Interviewer: The target is DNA phosphorothioation-associated protein 4 from Bacteroidota, possibly a single domain of it.

Target sequence: MNGHEWMKFIKERRPEYAINRKPLIERFANKGSSRGDFTQFGPIYQIFMYAFILGFHKGDRIPLPKAANERNEFLEIGKWRPEGLVDYIIMLLLSHGTILHEIGLDFNDMEDMDEEIVKSKFTHLIKVMEEYANAGFGIIQERFELNPYFFNDPFAFILLLKEVGDGKLN

Starting binder: MTIEEALADDDATPGDVAVALMEFLIEAALSGGEVTEEEIDQTKKRSIAKTIQIAAKNFGLSEKAVEFLYEMFDVSANQ

Predicted starting complex, target first:
């Protein structure tokens, strides 16, 4: 398979989130006015991508529950928008030497690898993405529990992102 | 650090670029569309190309491996 075909394979994957994150996701996504609160996110994948960047930048991962009935699949990656952000997140994961070592992927050896083995490695990459996002949801949850009024600021999510970058969320 | 500063900084990590890009995208969304889709798309492509170049240097990637990544992400070396 060429590079375009591998990207298509990745984009056909449906990531999961832990069901216990659903109340948080519904509070800050799905552009509803049902609560009267300002929401920063529309579809679930928007808050998922934000949570991923938050967890990735902090360097934290939280495994999802092992039981399938404690996880929810959502929209396949190829339908997320904006597409360039989706692509960047995938490249960000592939730029991480510890992640490449964990999944056993070496781009210098790609043409010599069995395609079913490479598929399993990219599937593992998506699990790593889910774990970073789960850690990011944890960071959002902790801030909401400490001060729910923090998220009334239209710049709350940018401020939180800066705090993680500065190491202030120890 | 702004996204333009991160893209110009030879010492920026992929994580630095990621945070700056996310801040740029959130600010663009809050601006009510003042940033064009073309500007957003071009910024994302530059971020990907830079991150490929960082990875190529850090992992000692062959020319063939780098061309595979450019093909995978539909970007060029001169993005």
């Amino acid at each position: 398979m060429n590079g375009h075909e591998w990207m298509k394979f990745i984009k056909e994957r449906r990531p999961e989130y832990a069901i216990n994150r659903k109340p948080l996701i519904e509070r800050f996504a799905n552009k509803g006015s049902s609560r009267g609160d300002f929401t920063q996110f529309g579809p679930i994948y928007q808050i998922f991508m934000y949570a991923f960047i938050l967890g990735f930048h902090k360097g934290d991962r939280i495994p999802l529950p092992k039981a399938a009935n404690e996880r929810n699949e959502f929209l396949e990656i190829g339908k997320w928008r904006p597409e360039g952000l989706v692509d960047y997140i995938i490249m960000l994961l592939l730029s991480h030497g510890t992640i490449l070592h964990e999944i056993g992927l070496d781009f210098n050896d790609m043409e010599d690898m069995d395609e079913e083995i490479v598929k399993s490695k990219f599937t593992h990459l998506i699990k790593v993405m889910e774990e970073y996002a789960n850690a990011g949801f944890g960071i959002i949850q902790e801030r909401f529990e400490l001060n729910p009024y923090f998220f009334n600021d239209p710049f709350a999510f940018i401020l939180l992102l800066k705090e993680v970058g500065d190491g202030k969320l120890n | 650090m702004t996204i333009e500063e991160a893209l110009a900084d030879d010492d920026a990590t992929p994580g630095d670029v990621a945070v700056a890009l996310m801040e740029f995208l959130i600010e663009a969304a809050l601006s009510g569309g003042e940033v064009t889709e073309e500007e957003i798309d071009q910024t994302k492509k530059r971020s990907i190309a830079k991150t490929i170049q960082i990875a190529a240097k850090n992992f000692g990637l062959s020319e063939k491996a780098v061309e595979f990544l450019y093909e995978m992400f539909d970007v060029s070396a001169n993005q």

Designer: All structures and effects here are computed predictions, with no experiment to confirm them.

Interviewer: After F68L, does the binder hold the target more or less avidly?

Designer: Apparently neither; predicted binding looks unchanged. In binder helix 4, F68 rests against the target's G3, W6, F107 and M110. The smaller leucine keeps only M110, so the ring's wider reach seems dispensable. The parent sequence stays.

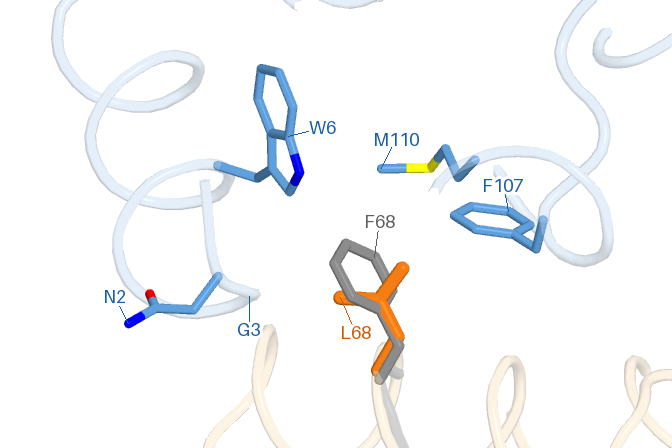
F68L beside target N2, G3, W6, F107 and M110, with the old side chain gray, the new one orange and target residues blue. Only one of the repeated predictions is pictured each time, with dashes for its possible hydrogen bonds; the text goes by what most predictions agree on, which may be fewer bonds.

Interviewer: Briefly: L61K and binding?

Designer: It greatly impairs predicted binding. L61, in the loop before helix 4, only grazes target F107 and N108, and lysine finds no lasting contact. Nearby, binder G60 loses its backbone hydrogen bond to N108, and F59 leaves target S95 and G97. The leucine may hold this loop in shape.

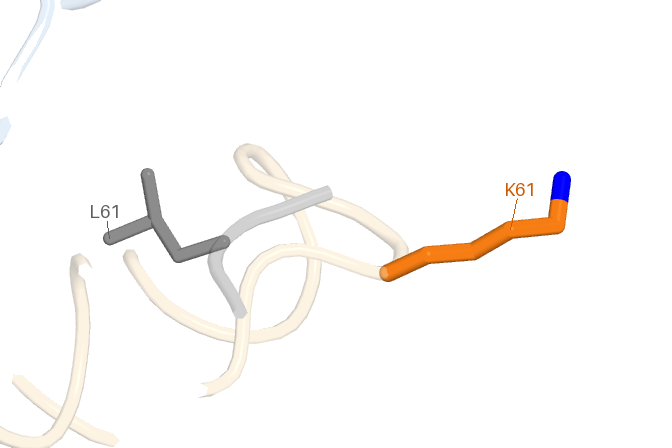
L61K, with the old binder laid onto the new pose and no target residue near enough to draw.

Interviewer: Would the E71D mutant be preferred over the parent sequence?

Designer: No; neither is predicted to bind better. E71 in helix 4 lies against target N2, G3 and H4, hydrogen bonding with G3 and H4. The shorter aspartate gives up the packing but bonds to the backbone of both, which may be enough.

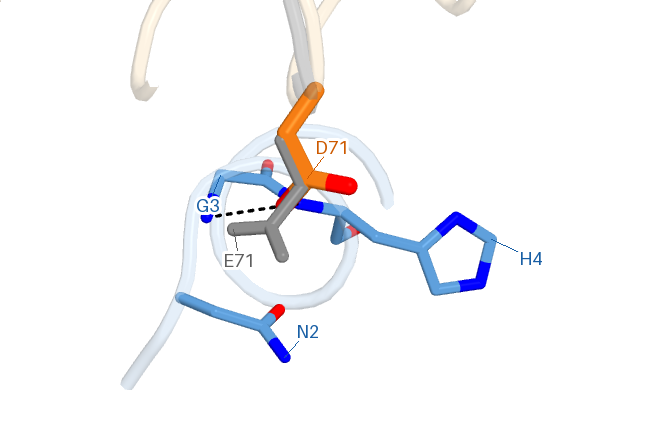
E71D with target N2, G3 and H4.

Interviewer: Rate K44R as a modification to binding.

Designer: Neutral, by prediction. In helix 3, lysine and arginine both lean on target P82, G84 and L85. Both are long and positively charged, and neither forms a salt bridge with the target.

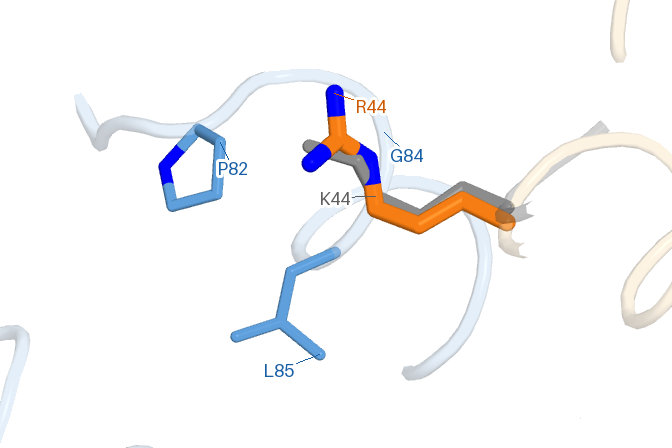
K44R with target P82, G84 and L85.

Interviewer: Is S47L positive, negative or null for affinity?

Designer: Negative, in the model. Serine and leucine at this helix 3 position both touch target Y88. With leucine, however, binder P14 and A18 lose their backbone hydrogen bonds to Y88, and A18 trades packing against it for target I53. The extra bulk probably disturbs how helix 2 sits around the tyrosine.

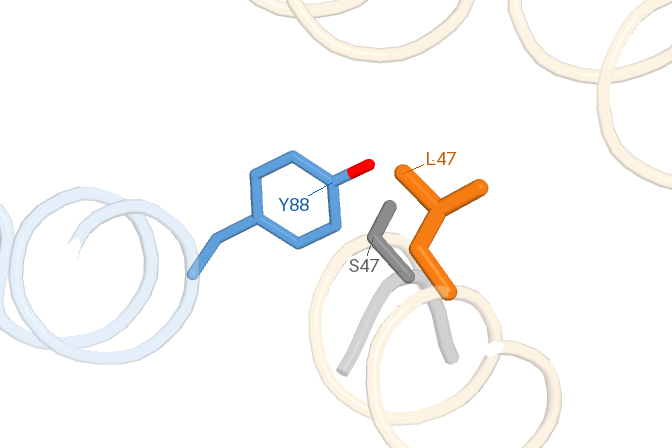
S47L with target Y88.

Interviewer: Is the L61S mutant a weaker or stronger partner?

Designer: Much weaker, the prediction says. Serine loses leucine's faint contact with target F107 and N108, and binder G60 and S62 lose their backbone hydrogen bonds to N108. Since a small polar residue and a long charged one both do badly, I infer that the loop needs leucine's hydrophobic bulk for support.

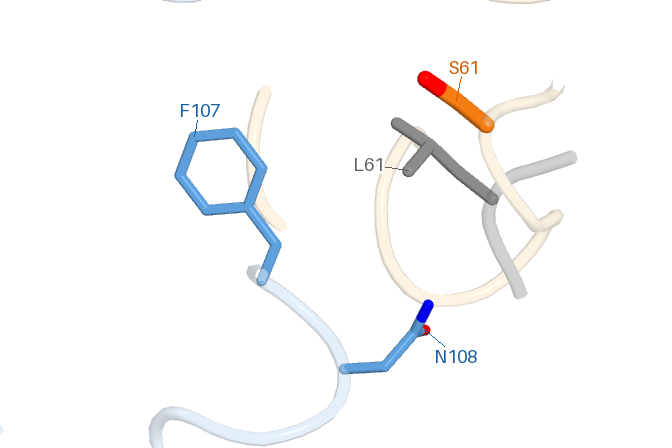
L61S with target F107 and N108.

Interviewer: Does L21T make binding more or less avid?

Designer: Far less avid, as modelled. L21 in helix 2 lies against target Y88, and so does threonine, so the contacts don't explain the drop. Threonine offers less nonpolar surface and suits helices less well, and either could matter.

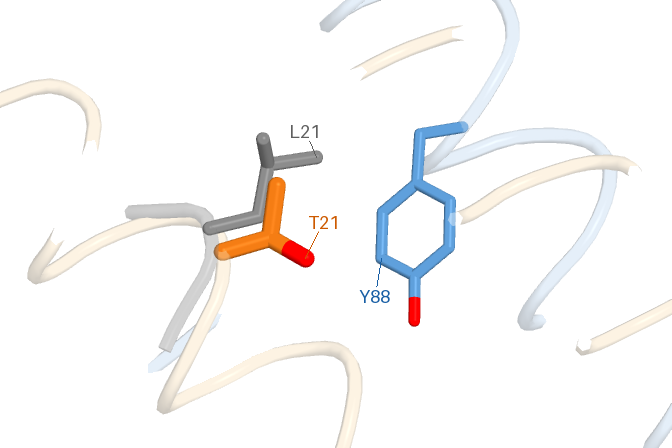
L21T with target Y88.

Interviewer: What does I48T do to binding?

Designer: It greatly improves predicted binding. I48 in helix 3 touches target D87, Y88 and M91, while threonine keeps only M91. Binder L69 now reaches M91 too, and L30 meets target T39, though P14 loses its hydrogen bond to Y88 and M72 leaves target L94. A smaller, more polar group may sit more comfortably near the charged D87, but the contacts don't settle the cause. This mutant becomes the parent sequence.

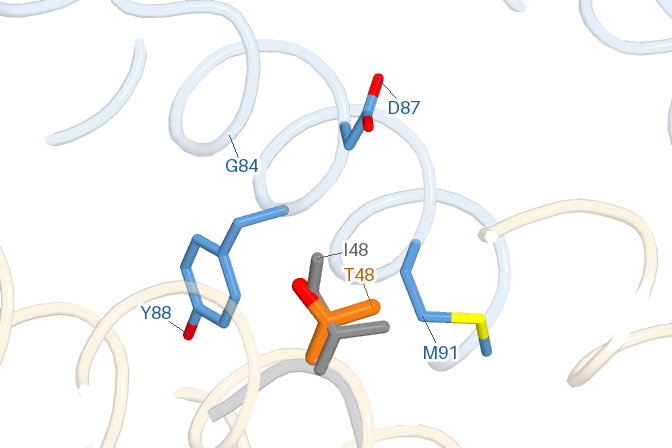
I48T with target G84, D87, Y88 and M91.

Interviewer: Would G15D be preferred over that new parent sequence?

Designer: Yes, it is predicted to bind better. Near the start of helix 2, glycine hardly reaches target H57. Aspartate rests against H57, hydrogen bonds to it and forms a salt bridge with target K168. Further along, binder I26, E27 and L30 gain contacts with target F157, I158 and P154, respectively. The acid plausibly anchors the helix, and the parent sequence now carries both I48T and G15D.

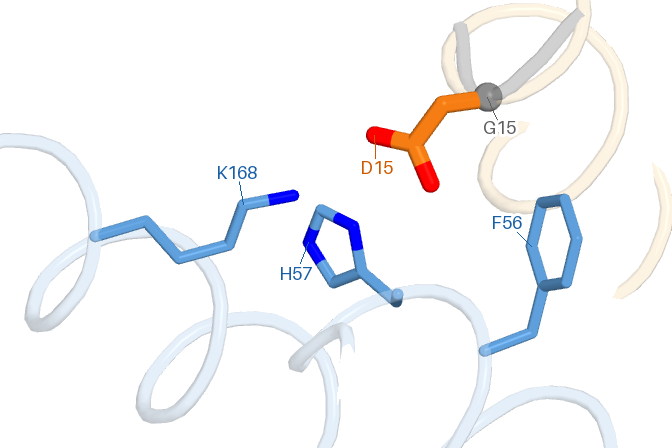
G15D with target F56, H57 and K168.

Interviewer: How do you rate F68L on this background?

Designer: Most likely neutral for computed binding. As before, leucine retains target M110 and lets go of G3, W6 and F107. Binder M72 also loses target M7, at no evident cost. F68 stays.

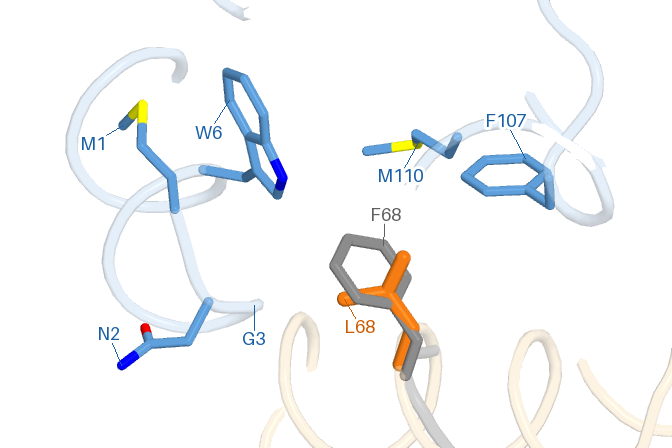
F68L with target M1, N2, G3, W6, F107 and M110.

Interviewer: And F68M: positive, negative or null for affinity?

Designer: Null, in the prediction. The flexible methionine merely brushes target G3, W6 and M110, where phenylalanine sat snugly, and it misses F107. Close packing at this position seems to contribute little.

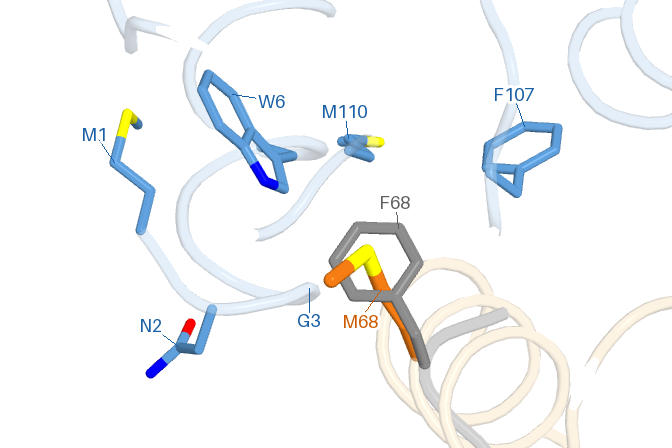
F68M with target M1, N2, G3, W6, F107 and M110.

Interviewer: Does D15A make a weaker or stronger partner?

Designer: A weaker one, as computed. Alanine only skims target H57, with no hydrogen bond to it and no salt bridge to K168. The contacts of binder I26 with F157 and L30 with P154 vanish too. Alanine favors helices, yet like glycine it trails aspartate, suggesting that the carboxylate is what helps.

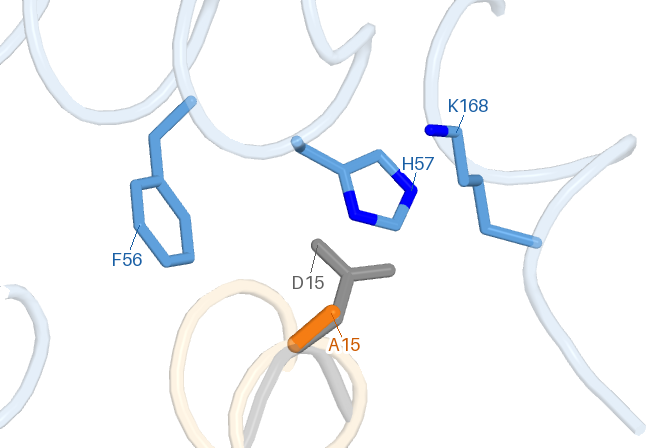
D15A with target F56, H57 and K168.

Interviewer: After A55G, is the target held more or less avidly?

Designer: Less avidly, the model suggests. A55 in helix 3 sets its methyl group against target S95, which glycine scarcely touches. Binder L61 and L69 pick up S95, while P14 loses it and D15 loses its salt bridge to K168. Removing the methyl may loosen the helix and shift the fit.

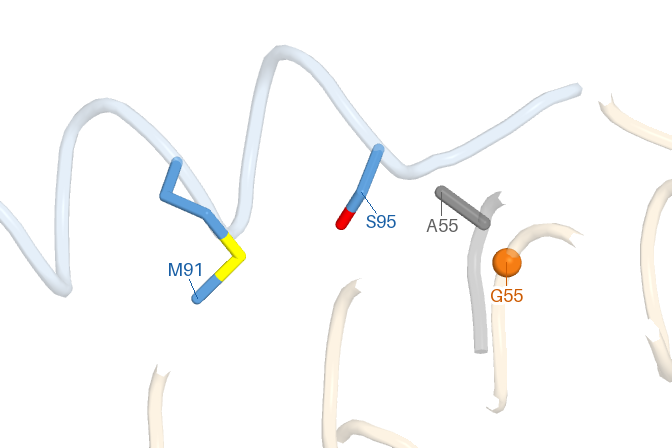
A55G with target M91 and S95.

Interviewer: Briefly: L69R and binding?

Designer: Predicted binding is badly impaired. L69 in helix 4 nestles against target M91 and F107. Arginine keeps F107 and hydrogen bonds to S95 and the backbone of L94, but gives up M91. Binder P14, A18 and V19 also lose contacts. The new bonds probably cannot repay the cost of placing a charge in a hydrophobic patch.

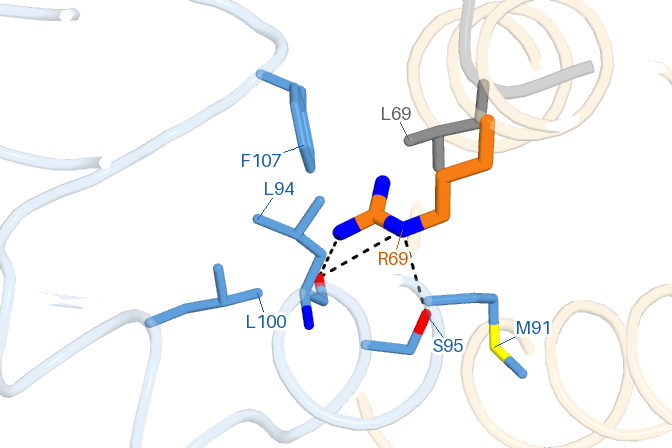
L69R with target M91, L94, S95, L100 and F107.

Interviewer: Would F68Y be preferred over the parent sequence?

Designer: No; their predicted binding is about equal. Tyrosine keeps target G3, W6 and M110, swaps F107 for N2, and adds hydrogen bonds to W6 and the backbone of M1. These may simply replace bonds to water. As with leucine and methionine, the contacts here change to little effect.

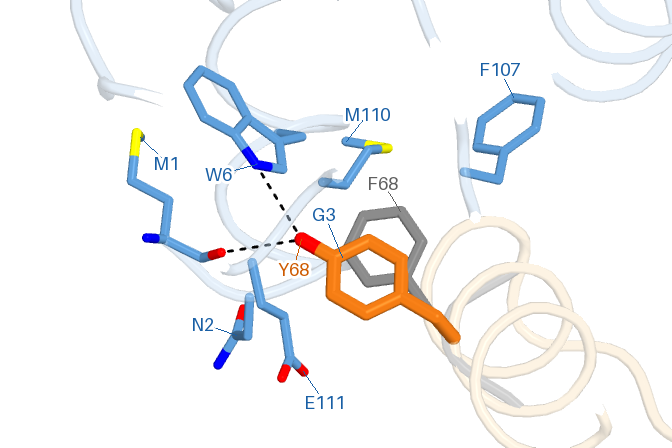
F68Y with target M1, N2, G3, W6, F107, M110 and E111.

Interviewer: Rate K44F as a modification to binding.

Designer: Neutral, as far as the prediction goes. Phenylalanine covers the same target residues as lysine, P82, G84 and L85, while binder L25 loses target F38. With lysine, arginine and phenylalanine all faring alike, the positive charge appears unnecessary. The parent sequence keeps K44.

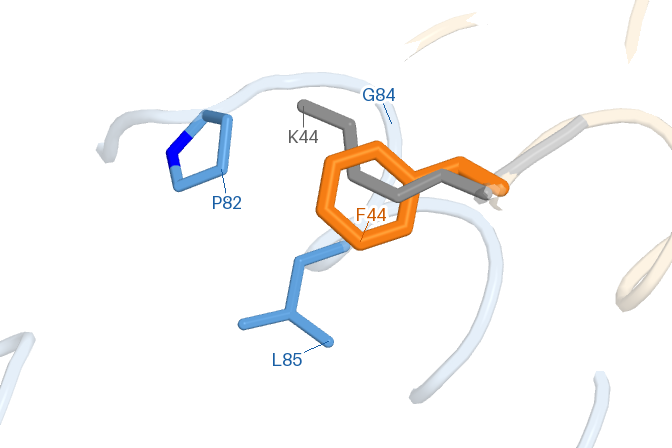
K44F with target P82, G84 and L85.

Interviewer: Which design comes out best overall?

Designer: The one carrying I48T and G15D. It is predicted to bind far better than the starting binder, and its modelled interface is confident.

Final binder: MTIEEALADDDATPDDVAVALMEFLIEAALSGGEVTEEEIDQTKKRSTAKTIQIAAKNFGLSEKAVEFLYEMFDVSANQ

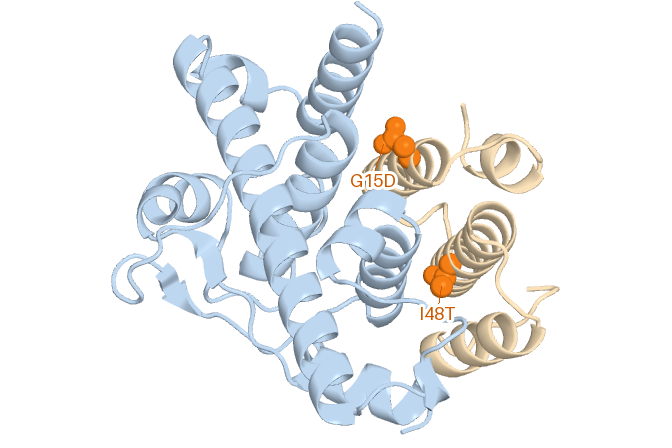
The whole final complex, with the target pale blue, the binder pale orange and side chains that differ from the start as orange spheres.

Interviewer: What does this target want from a binder?

Designer: The predictions favor a broad hydrophobic face with polar anchors. Binder A18 and L21 meet target Y88, M22 and I26 lie against F38 and Y50, and T48, I52, L69 and F73 gather around M91. Several of these go unmutated, so their roles rest on contacts alone.

Among the mutated binder positions, the predictions favor aspartate at 15, facing target H57 and K168, and threonine over isoleucine at 48. They favor leucine at 21, 61 and 69, the small serine at 47 and alanine at 55. Positions 44 and 68 tolerate varied large side chains, and 71 takes either acid.

They argue against bulk at 47, threonine at 21, glycine at 55, a charge at 69 and polar residues at 61, whose leucine seems to support the loop that bonds to target N108. Extra hydrogen bonds alone are no guarantee of better predicted binding.